# Editing a minibinder against an MpsC domain protein

The target is a Na+-translocating membrane potential-generating system MpsC domain-containing protein from Mycoplasmatota, possibly just one domain of it: MHSNQEKKIISQLIQEISLFLMHHEYKSYHIEFNQDDFQEIFTITVDHIEDELLDFMKTKIKQEREQEIEAYYWELLGDIDSSSELKIMGLFIDDMEVMQTKSSVTIKLYRNRV

The starting design is a 75-residue minibinder: PSIEELIEQGTPEGMREAMRRLLATIRSLSEEELKEIAYLIFYAIADSPEGNELRKIARSPLKRMVQVVEEKRAQ

The target site has a hydrophobic patch (I69, Y72, Y73, L76, L77, I88, L91), along with acidic residues (E64, E66, E68, E75) and lysines (K60, K62, K87). The binder meets it with helices 3 and 4. Every structure and binding outcome here is computed, and none is measured.

Each mutant is made from the current lead, initially the starting design. Below, residues belong to the binder unless marked as the target's.

## F42K and R73Q

F42 nestles among target I69, Y72, Y73, L77 and L91, while R73 hydrogen-bonds to the backbone of target E75. What follows from F42K and R73Q?

The mutant comes out far behind in the prediction, with no reliable placement on the target. Burying a charge in the hydrophobic patch is a likely cost, though R73Q may contribute.

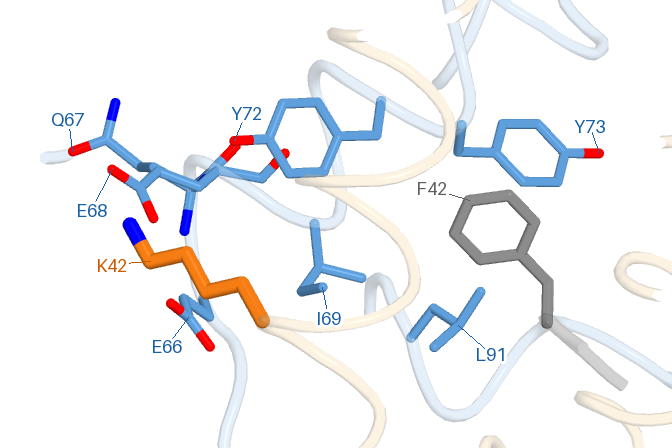
F42K is overlaid on the earlier pose near target I69, Y72 and Y73, with the old side chain gray, the new one orange and target residues blue. Here and below, any dashes link polar atoms that lie close in one sampled model; a bond that most other predictions lack is treated as absent in the text.

## A46L and L62F

A46 touches target I88 and L91, and L62 rests on target Y72. How do the larger side chains of A46L and L62F fare?

By the model, this mutant is much less likely to bind, and its position is uncertain. Either site may lack room for extra bulk.

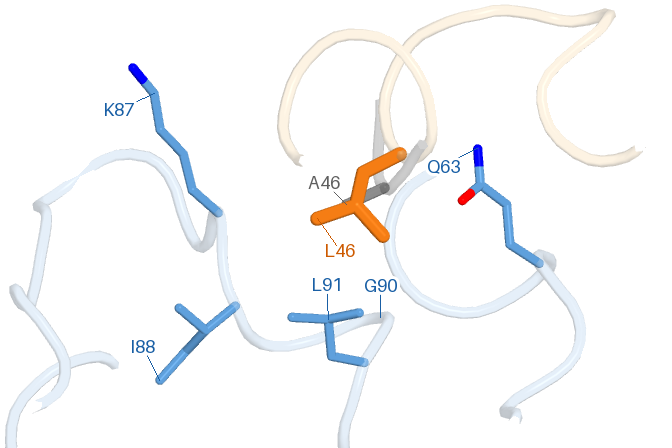
A46L is shown with target K87, I88 and L91.

## A38I, R55W and R59K

A38 contacts target L76 and L77. R55 forms salt bridges with target E64 and E66, and R59 also pairs with the latter. What do A38I, R55W and R59K do?

The result is far inferior by the score, and no trustworthy complex emerges. Crowding by isoleucine or tryptophan could be responsible, as could altered charge pairing.

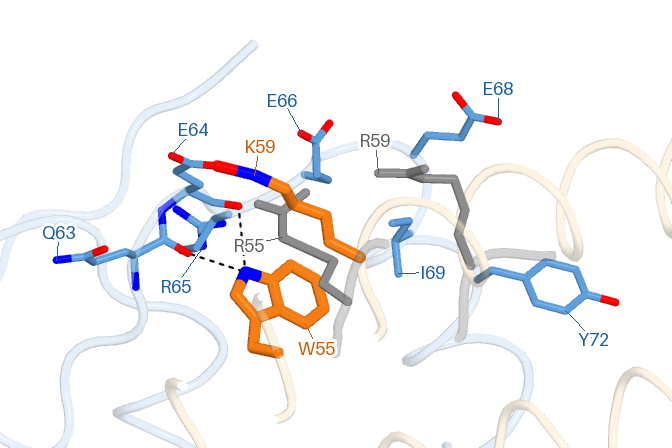
R55W and R59K appear with target E64, E66 and I69.

## K35E, R55M and L62V

K35 grazes target L76 and L77, R55 pairs with target E64 and E66, and L62 meets target Y72. Where do K35E, R55M and L62V leave the design?

It falls far behind in the prediction and lacks a dependable pose. Methionine gives up polar bonding, valine shortens the reach, and glutamate reverses a charge, any of which might matter.

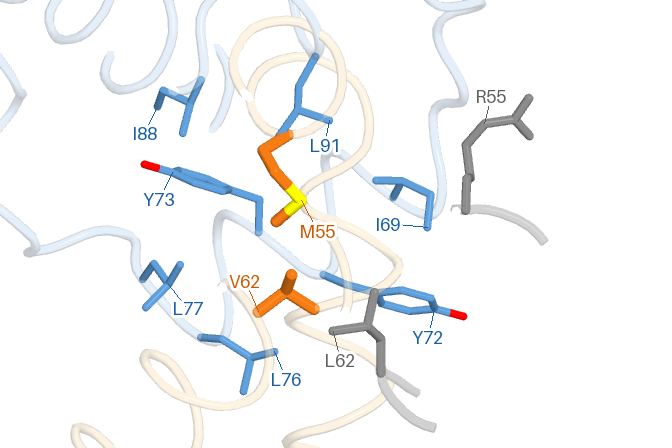
R55M and L62V are overlaid on the earlier pose with target I69, Y72 and Y73.

## F42L, V69G and E70D

F42 sits in the hydrophobic patch, V69 touches target L76, and E70 lies near the like charge of target E75. How does the design respond to F42L, V69G and E70D?

Binding becomes much less likely by the model, which cannot settle on an arrangement. Leucine and glycine probably supply too little packing surface, while aspartate keeps the negative charge.

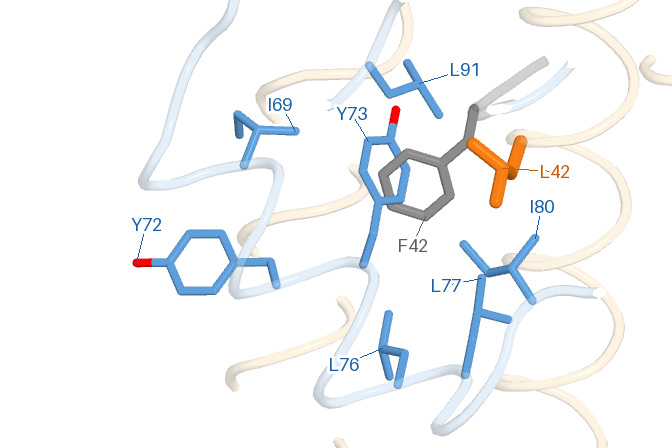
F42L is shown among target I69, Y72, Y73 and L91.

## F42L and I45K

F42 and I45, a turn apart on helix 3, both touch target L91. What happens when F42L is paired with I45K?

This pair is far inferior by the score, with no credible docking. Losing the ring may loosen the packing, but the lysine beside a hydrophobic surface is also suspect.

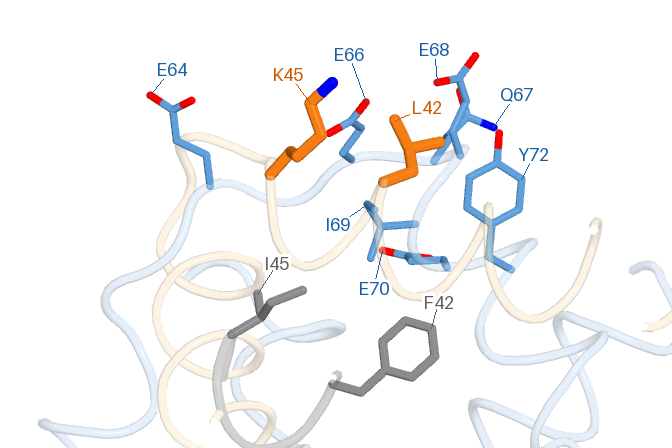
F42L and I45K are overlaid on the earlier pose with target E66, I69 and Y72.

## R59L and V66P

On helix 4, R59 pairs with target E66, and V66 lies against target Y72, E75 and L76. What is the effect of R59L and V66P?

The prediction puts the mutant far behind and leaves its contacts unresolved. Proline probably disrupts the helix, and leucine cannot keep the salt bridge.

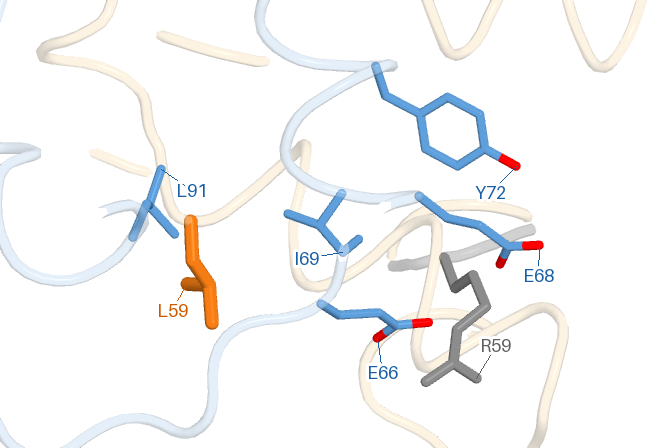
R59L is overlaid on the earlier pose with target E66, E68 and I69.

## E50D, R55Q and E70F

Loop residue E50 has no lasting contact, R55 pairs with target E64 and E66, and E70 sits near target E75. How do E50D, R55Q and E70F compare?

The mutant comes out ahead in the prediction and becomes the current lead, carrying all three edits forward. Q55 hydrogen-bonds to the backbone of target E64 and still lies against target E66 and I69. F70 rests on target E75. Elsewhere, R59 gains a salt bridge with target E68 and K35 settles against target L77, while I45 leaves target L91. Relief of repulsion at position 70 plausibly helps, with glutamine preserving a polar link at 55, but no edit is isolated.

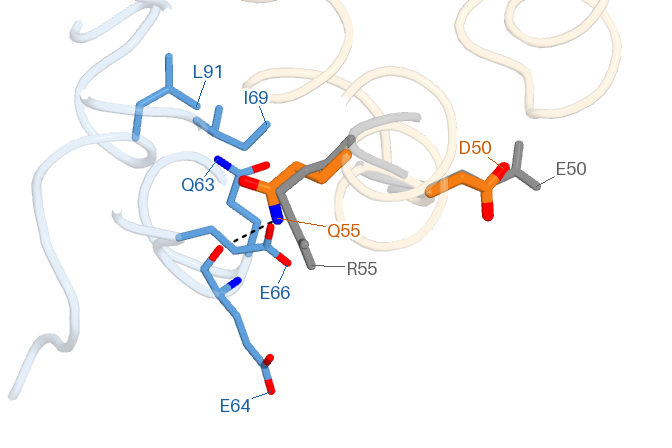
R55Q and E50D appear with target Q63, E64, E66 and I69.

## A38L, F42I and L62I

A38 now touches target L76, F42 spans the hydrophobic patch, and L62 meets target Y72. What comes of A38L, F42I and L62I?

By the score the mutant is far inferior, and its placement is unreliable. All three positions stay hydrophobic, which suggests that size and shape matter too.

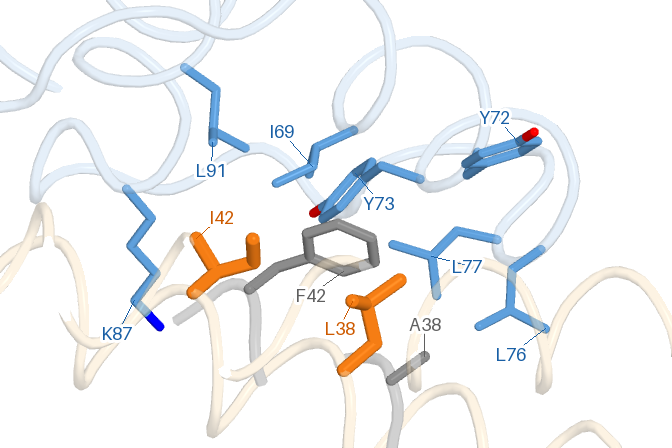
F42I and A38L are shown with target Y72, Y73, L76 and L77.

## F42L, D47K and R59E

F42 contacts the patch, D47 pairs with target K60, and R59 with target E66 and E68. What do F42L, D47K and R59E bring?

The model finds this mutant much less likely to bind and offers no firm pose. Both reversals would turn attraction into repulsion, possibly compounding the loss of the ring.

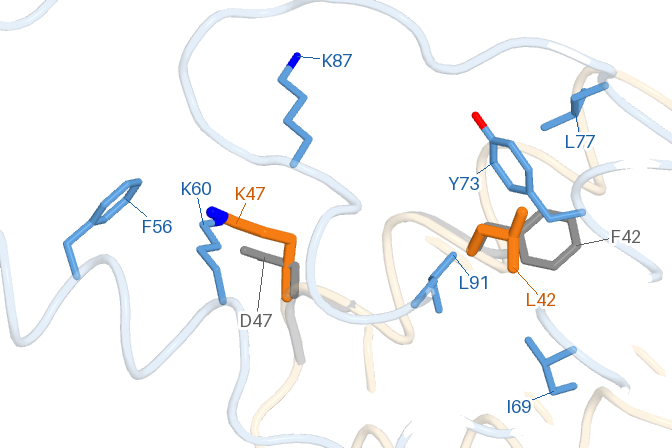
F42L and D47K are overlaid on the earlier pose with target K60, Y73 and L91.

## Y39F, R59P and R73Q

Y39 leans on target L77, R59 bridges target E66 and E68, and R73 only brushes target E75. How do Y39F, R59P and R73Q turn out?

They come out far behind in the prediction, without a well-defined complex. Proline is the likeliest cause, since it removes the charge and strains helix 4, though the other edits cannot be cleared.

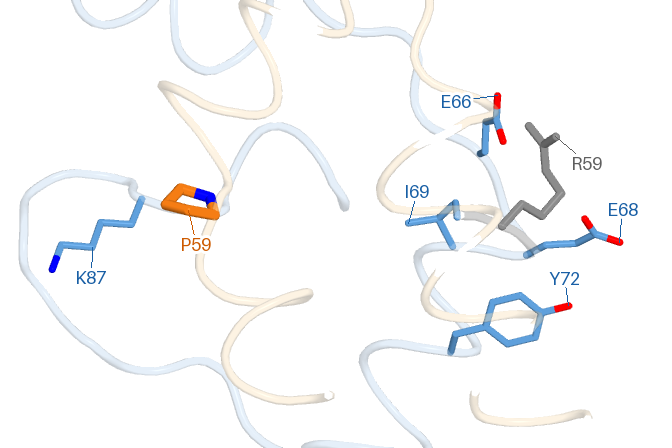
R59P is overlaid on the earlier pose with target E66, E68 and I69.

## K35Y, M65I and F70L

K35 contacts target L76 and L77, M65 touches target L76, and F70 rests on target E75. What changes with K35Y, M65I and F70L?

The mutant is inferior by the score. Y35 and I65 both touch target L76, but Y35 misses target L77, and L70 hardly reaches target E75. The lost packing may outweigh two gains: I45 returns to target L91, and R73 forms a salt bridge with target E75.

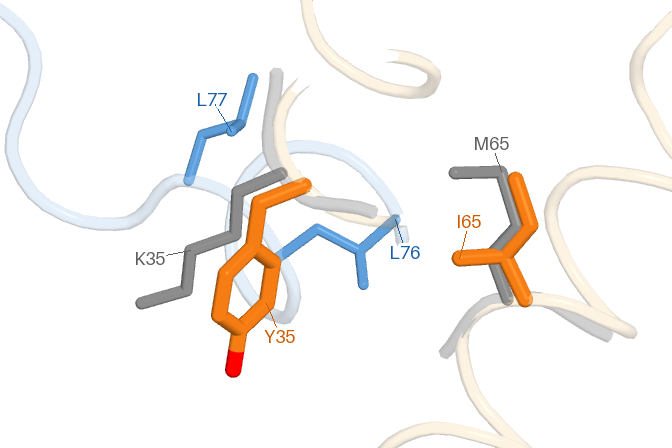
K35Y and M65I appear with target L76 and L77.

## P12I, R64E and F70R

P12 and R64 have no persistent target contact, while F70 lies against target E75. Where do P12I, R64E and F70R take the design?

It is more likely to bind, by the model, and all three edits pass into the current lead. R70 keeps the packing against target E75 and adds a salt bridge, while R73 hydrogen-bonds to that residue's backbone. Charge complementarity is the natural inference, although I12 and E64, still without steady contacts, could act indirectly.

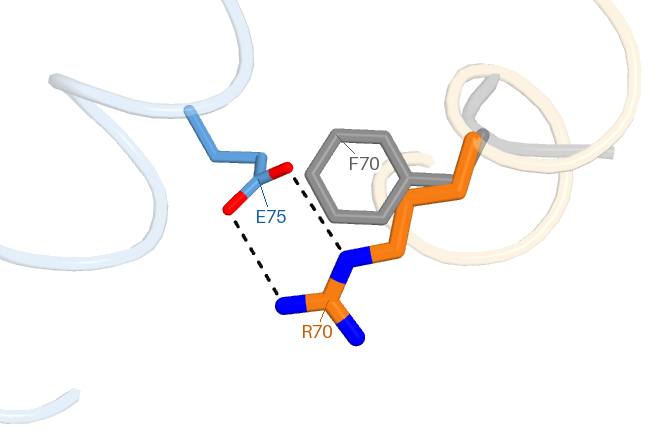
F70R is shown with target E75.

## K35R, I45E and A46L

In the current lead, K35, I45 and A46 touch target L77, Q63 and L91, respectively. What results from K35R, I45E and A46L?

This mutant lands far behind in the prediction. R35 stays on target L77, E45 hydrogen-bonds to target Y73, and L46 meets target G90. Despite some added packing elsewhere, F42 loses target I69, Y72 and L76. The edits seem to shift helix 3 at the ring's expense, which fits the earlier setback involving A46L.

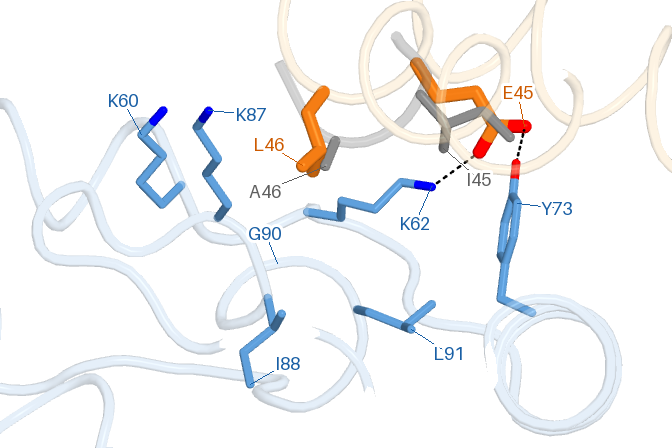
A46L and I45E appear with target Y73, G90 and L91.

## A38S, M65V and V66Y

A38, M65 and V66 all contact target L76, and V66 also meets target Y72 and E75. How do A38S, M65V and V66Y perform?

The score rates the mutant far inferior. V65 holds on to target L76, but S38 only skims it, and Y66 keeps just target Y72 and E75. K35 also loses target L77, and R59 loses target E68 and I69. Poorer enclosure of target L76 may unsettle both helices.

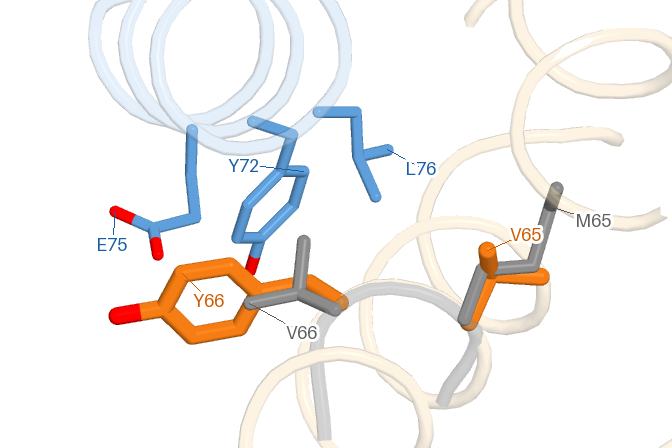
V66Y and M65V are shown with target Y72, E75 and L76.

## A24E and Y43L

A24, on helix 2, has no regular target contact, and Y43 lies against target K87. What do A24E and Y43L yield?

The mutant is superior by the score and becomes the current lead with both edits. L43 still touches target K87, E24 has no steady partner, and N52 gains contact with target Q63. These small differences do not clearly explain the improvement.

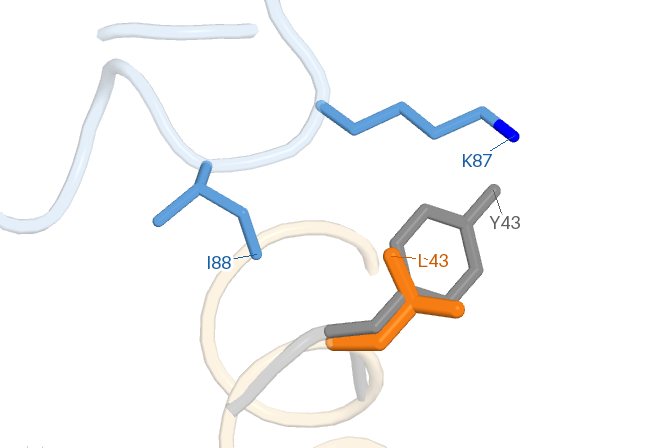
Y43L appears with target K87 and I88.

## The design with P12I, A24E, Y43L, E50D, R55Q, R64E and E70R

This last mutant is the best overall, far ahead of the start in the prediction and with a confidently modelled interface: PSIEELIEQGTIEGMREAMRRLLETIRSLSEEELKEIAYLIFLAIADSPDGNELQKIARSPLKEMVQVVREKRAQ

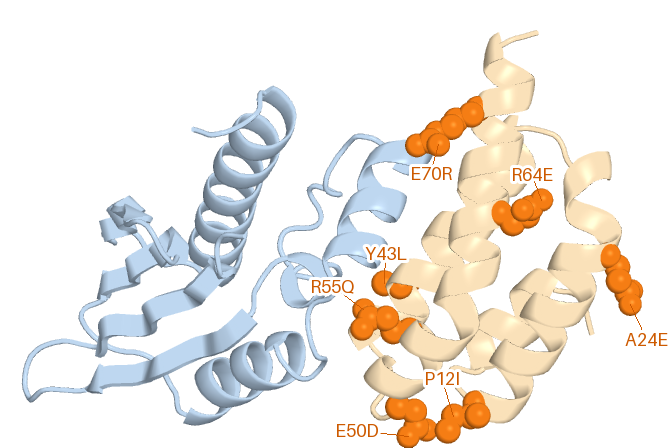
The whole complex shows the target in pale blue and the binder in pale orange, with side chains that differ from the start as orange spheres.

Because edits always come in groups, preferences at single positions are inferences. The predictions favor an aromatic F42 across the hydrophobic patch, flanked by small A38 and A46. They favor nonpolar L62, M65, V66 and V69 covering target Y72 and L76. Y39 touches target L77 and hydrogen-bonds to target D81, while leucine suffices at 43.

Around this core, they favor acidic D47 opposite target K60, basic R59 opposite target E66 and E68, and basic R70 opposite target E75. Neutral amides at 52 and 55 suit the backbone of target E64. The changes to avoid, by these predictions, are replacing F42, enlarging A38, A46 or V66, adding charge at 45, putting proline within helix 4, and setting like charges face to face.